The target was a bacterial N-acetyltransferase domain-containing protein.

Target sequence: MEELITNRLILRQWQESDSADLYEYAKSNLVGPSAGWPPHKDENESKEKIKIFIRNSDTYAIVLKFENKVIGGIGLHRRKPDINLANLAQREIGYVLNPKYWGNSYVPEAVNCLVDYGFNKLNLDIIWCGHYDFNNNSKRVNEKCGFKYRFTRKERLKLLDNKEINILYYSILKSEYFS

Starting minibinder: NESEIDEIISEIIDQLEAELEILYEEYEELRRSGSGDPDQEEELRELAEYIDEVDREYQQYQRSFF

Predicted structure:
Amino acid sequence: MEELITNRLILRQWQESDSADLYEYAKSNLVGPSAGWPPHKDENESKEKIKIFIRNSDTYAIVLKFENKVIGGIGLHRRKPDINLANLAQREIGYVLNPKYWGNSYVPEAVNCLVDYGFNKLNLDIIWCGHYDFNNNSKRVNEKCGFKYRFTRKERLKLLDNKEINILYYSILKSEYFS
Amino acid sequence: NESEIDEIISEIIDQLEAELEILYEEYEELRRSGSGDPDQEEELRELAEYIDEVDREYQQYQRSFF
């Protein structure tokens, strides 16, 4: 994975030594459930998840330069939410951030970094970023980063007691990014 | 044990991802070859519904790690 650098952030591959920073936010009920997964029960669970992140190679640790601390995670995942566009090169952005660091526009900074990388270096045709209907923070991020609403899909969240939820899919097209 | 469960889930994610890539190729091939044929349009719709089901399962497992 290529390391990506912004004004305040480093997006890099996860390391097993990041487990304490991960657990700090992954234990919170404010983070995982808003992204479809339950809180981590201890740091050992966080350490095991990091091994999976490293194996999958599509997920970045968000490092705050000033503190040299992992404050969240952001991925550029292989997904094709719209089958009618299956012939196009596309990925989906997903992210979480430690609640202590909310309100500083770190997520838009990280998202814009991956959008630039995806269009300029990976030659993507579409970048998606969806959010659950109740997640107003993710809606604001999508609007701030220039994502446009495309469609809503109803889903059942197996990891959250089969709760029925709507996922609002937003995207940026290559033509919109370069216009 | 949670380590073994997470490893199994990661393997399921890989399998679903690989299956989706095959299904996307089949969908595009059918779409290009069957333009205007009502029987092929029905087959295309059924394939799209199956792909959508697999994609939903893939998304649920993928998000269990983030």

All structures and binding effects below were predicted by computation; none were measured.

## Candidate 1: R63K

Tried R63K in the binder's second helix; binding held steady, per model. Neither version had a reliable placement on the target, so there were no contacts to compare. The starting design remained the current lead.

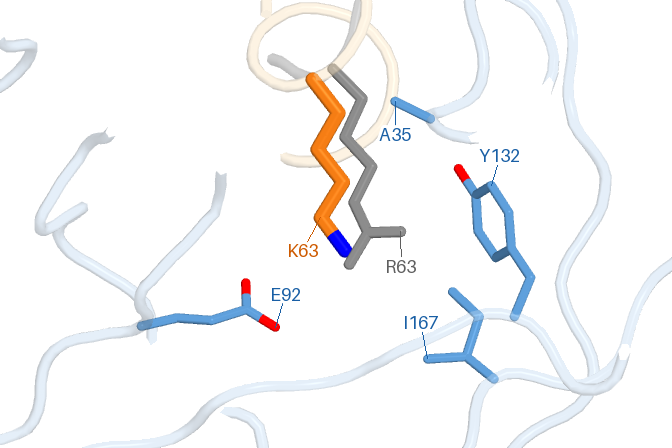
R63K with target Ala35, Glu92, Tyr132 and Ile167, showing the old side chain in gray, the new one in orange and target residues in blue. These views use one predicted model apiece and draw its polar contacts as dashes; the description keeps to bonds found in a majority of the models.

## Candidate 2: E2L and D6L

The predicted interaction with the target benefited greatly from E2L and D6L. The previously unplaced binder now rested its first helix on a target helix, with Leu2 against target Glu45 and Glu48, and Leu6 against target Glu48, Lys49 and Ile52. Leucine plausibly added nonpolar packing while removing negative charge near the glutamates, though neither replacement was tested alone. Both were carried forward.

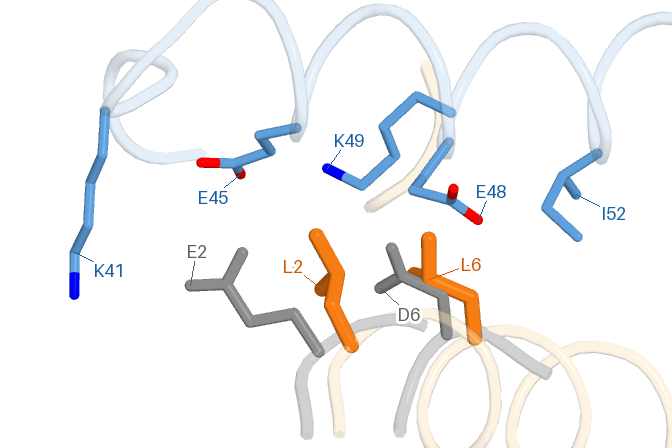
E2L and D6L with target Glu45, Glu48, Lys49 and Ile52.

## Candidate 3: F66Q

Following F66Q at the binder's tail, predicted binding was essentially unaltered. Phe66 had lain against target His77 and Gly94, its backbone hydrogen-bonded to target Trp37, whereas glutamine only grazed that area. A new hydrogen bond from binder Tyr27 to target Asn84 may have compensated. The replacement was not kept.

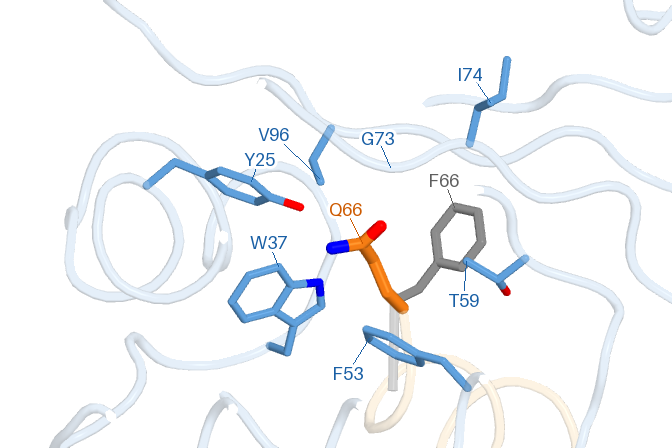
F66Q with target Trp37, Phe53 and Thr59.

## Candidate 4: Q59F

With Q59F, modelled binding came out stronger than for the current lead. In the second helix, Gln59 had packed against target Arg79; phenylalanine kept that contact and also reached target Ile167, suggesting that a large nonpolar ring suited the site. Binder Arg63 also gained a hydrogen bond to the backbone of target Ala35. Q59F was carried forward.

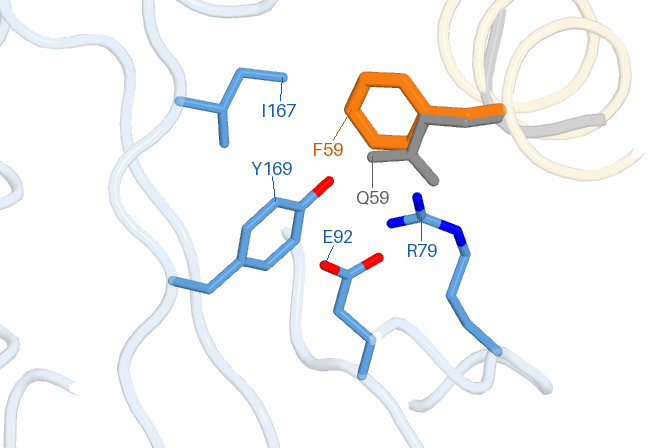
Q59F with target Arg79, Ile167 and Tyr169.

## Candidate 5: F66Q

Tried F66Q again, now alongside binder Phe59; binding stayed level, per model. Glutamine still touched target His77 but lost the packing on target Phe53 and Thr59 and the backbone hydrogen bond to Trp37. Contacts elsewhere came and went, perhaps evening things out. The current lead retained Phe66.

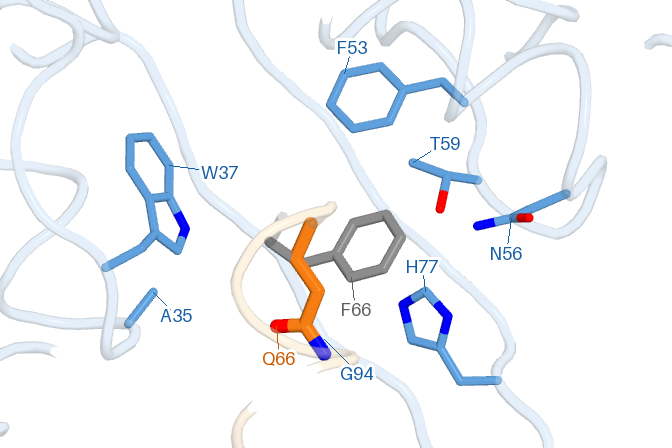
F66Q with target Trp37, Phe53, Thr59 and His77.

## Candidate 6: F59R and Q60D

The computed interaction suffered badly under F59R and Q60D. Binder Arg59 formed a salt bridge with target Glu155, but gave up target Ile167 and brought positive charge close to target Arg79 and Arg153. Binder Asp60 lost the hydrogen bonds that Gln60 had made to the backbone of target Arg156 and Lys158, probably because a carboxylate cannot donate them as an amide can. Either change could have been responsible, and neither was kept.

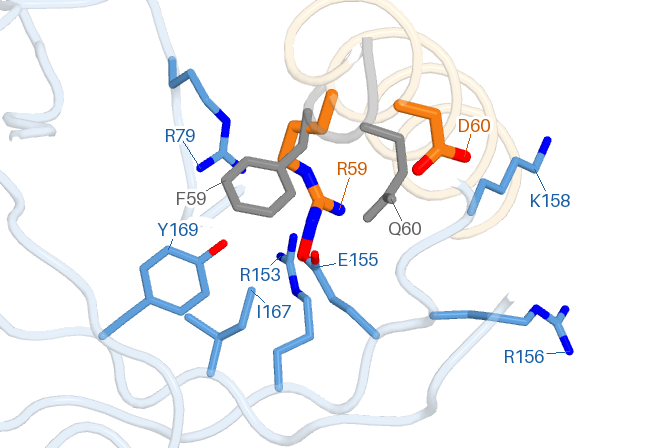
F59R and Q60D with target Arg79, Arg153, Glu155, Arg156 and Lys158.

## Candidate 7: Y27F and S64H

Following Y27F and S64H, predicted binding was enhanced. Binder residue 27, in the first helix, leaned on target Ile83 with or without its hydroxyl. His64, ending the second helix, kept serine's contact with target Leu159 and added a hydrogen bond from its own backbone to target Lys49. Binder Glu7 gained a salt bridge with target Arg55, and Phe59 extended onto target Glu155 and Leu157, so the benefit may have been partly indirect. Both replacements were kept, their separate effects unknown.

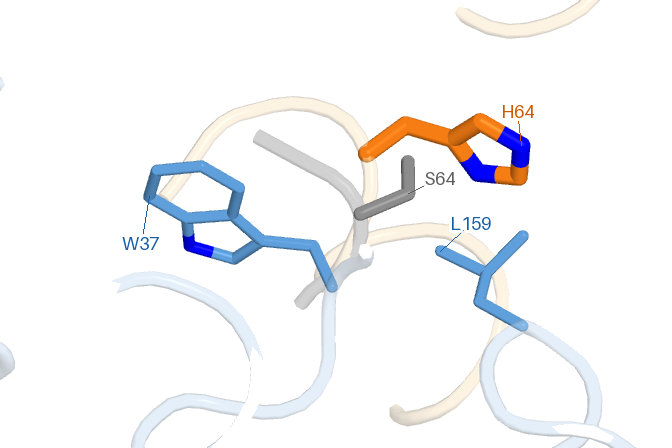
S64H with target Trp37 and Leu159.

## Candidate 8: Q60N and F66Q

With Q60N and F66Q, predicted binding came out stronger than for the current lead. The shorter Asn60 preserved the hydrogen bonds to target Glu155 and the backbone of Arg156 and Lys158, while Gln66 retained only the packing on target His77. Binder Glu21 gained a salt bridge with target Lys80, but contacts at the replaced positions did not explain the improvement. Both replacements were carried forward.

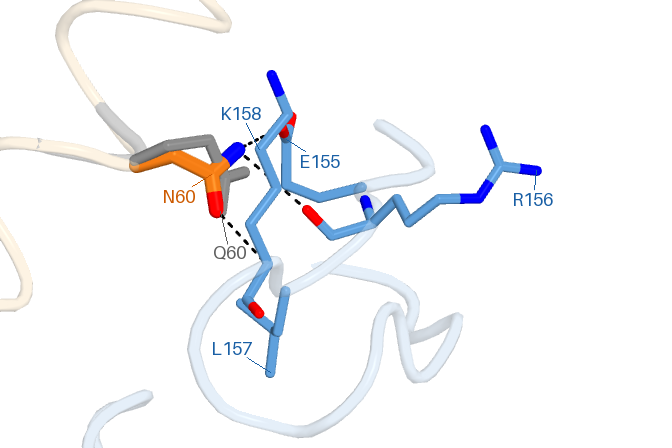
Q60N with target Glu155, Arg156, Leu157 and Lys158.

## Candidate 9: L6P and D55N

Tried L6P and D55N; binding dropped sharply, per model. Pro6 still touched target Glu48 and Ile52, but proline may have distorted the first helix, as binder Leu2 lost its packing. In the second helix, neutral Asn55 gave up aspartate's salt bridges with target Arg79 and Arg153. Both were plausible causes, and the pair was discarded.

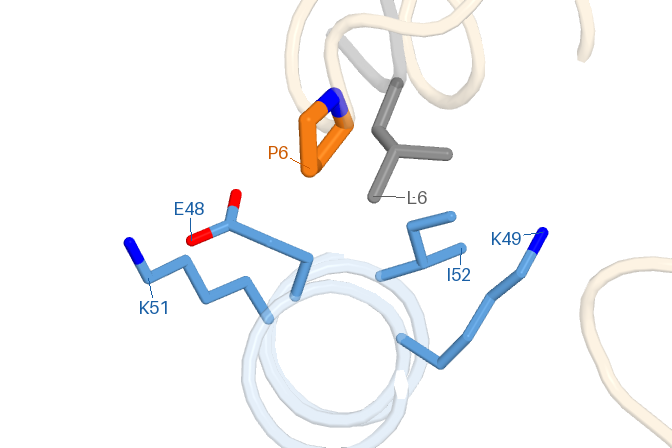
L6P with target Glu48, Lys49, Lys51 and Ile52.

## Candidate 10: S3A

The modelled interaction was essentially unaffected by S3A. Near the start of the first helix, serine and alanine alike only brushed target Glu48, apparently leaving little to gain or lose. The current lead stood.

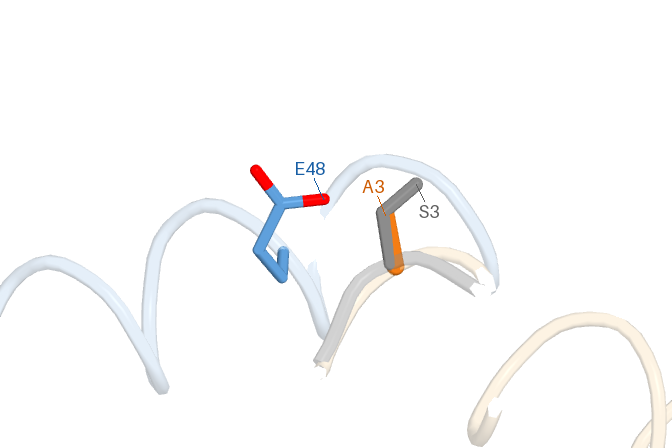
S3A with target Glu48.

## Candidate 11: E28V

Following E28V in the first helix, predicted binding was about the same. Valine kept glutamate's contact with Asn87 in a target loop and added neighboring Ala86. That gain may have been offset as binder Leu6 lost target Ile52 and binder Glu21 lost its salt bridge. E28V was not kept.

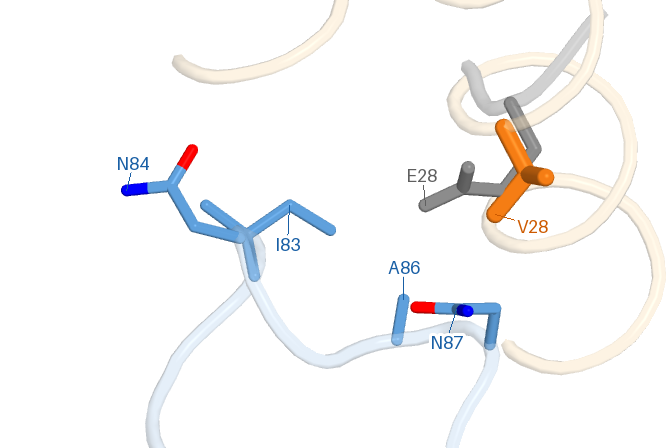
E28V with target Ala86 and Asn87.

## Candidate 12: S10Q and F27W

With S10Q and F27W, computed binding came out about equal to the current lead's. Gln10 traded serine's hydrogen bond to target Arg55 for one to Asn56. Trp27 added a hydrogen bond to the backbone of target Ile83, while binder Arg31 lost its bond to the backbone of target Asn84. The exchanges seemed to cancel, and neither replacement was kept.

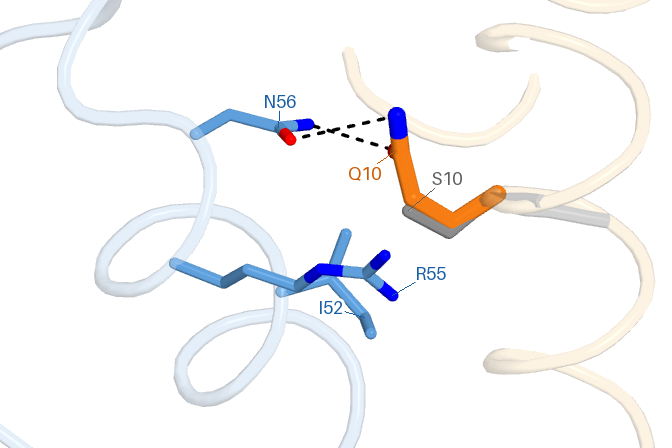
S10Q with target Ile52, Arg55 and Asn56.

## Candidate 13: Y58R and H64Q

Tried Y58R and H64Q in the second helix; binding fell steeply, per model. Arg58 kept the hydrogen bond to the backbone of target Arg78, but put a like charge beside target Arg79, where tyrosine had packed. Gln64 still contacted target Lys49 and Leu159, making repulsion at position 58 the likelier, though unproven, cause. First-helix contacts were also lost. Both replacements were rejected.

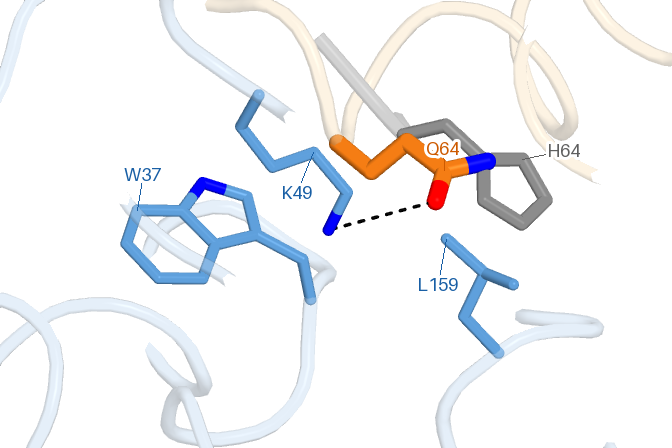
H64Q with target Trp37, Lys49 and Leu159.

## Candidate 14: E17Y and F27Y

The predicted interaction was largely unaffected by E17Y and F27Y. In the first helix, Tyr17 stayed against target Arg78 without glutamate's salt bridge, while Tyr27 stayed on target Ile83 and added a hydrogen bond to Asn84. Loss and gain may have balanced. The current lead was unchanged.

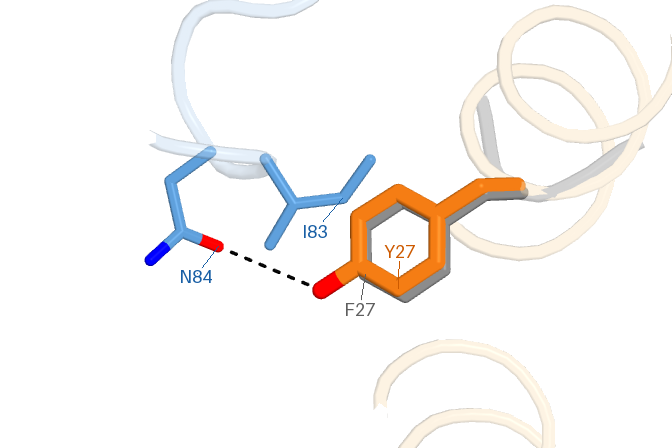
F27Y with target Ile83 and Asn84.

## Candidate 15: E21M and N60A

Following E21M and N60A, predicted binding was greatly reduced. Met21 lost the salt bridge with target Lys80 and found no lasting partner. Ala60 lacked the amide that had hydrogen-bonded to target Glu155 and the backbone of Arg156 and Lys158. Either polar loss, or both, could have explained the drop. Neither replacement was kept.

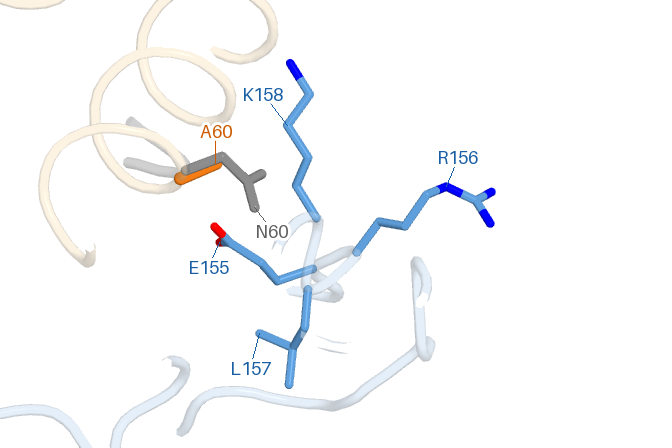
N60A with target Glu155, Arg156 and Lys158.

## Resulting design

Candidate 8 was the best overall, with far stronger predicted binding than the start and a confidently modelled interface. It carried E2L, D6L, Y27F, Q59F, Q60N, S64H and F66Q.

Final sequence: NLSEILEIISEIIDQLEAELEILYEEFEELRRSGSGDPDQEEELRELAEYIDEVDREYFNYQRHFQ

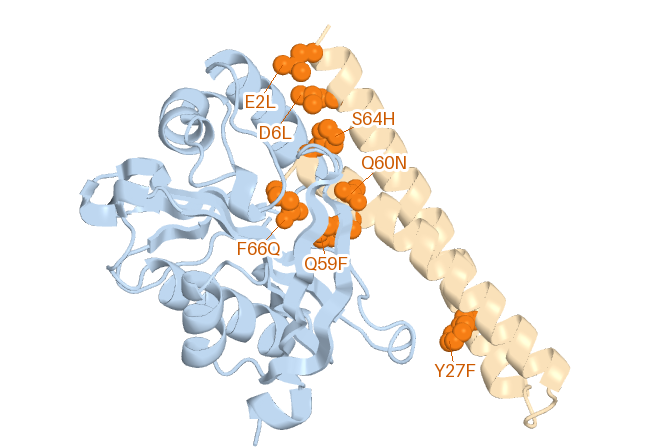
The final complex, with the target in pale blue, the binder in pale orange and side chains that differ from the start as orange spheres.

The predictions favored nonpolar packing from binder Leu2 and Leu6 on the target helix spanning Glu45 to Ile52, and from binder Phe59 against target Arg79 and Ile167. Only Q59F brought a gain as a lone replacement, so the other preferences were inferred from pairs. These included acidic residues at binder positions 21 and 55, facing target Lys80 and Arg79/Arg153 respectively, tyrosine at 58 against target Arg79, and an amide at 60 to hydrogen-bond with the target backbone.

Binder position 27 accepted several aromatic rings against target Ile83, and positions 3, 28 and 66 tolerated the replacements tried. The predictions favored avoiding positive charge at binder positions 58 and 59, proline early in the first helix, and replacements that removed the acids at 21 and 55 or the amide at 60.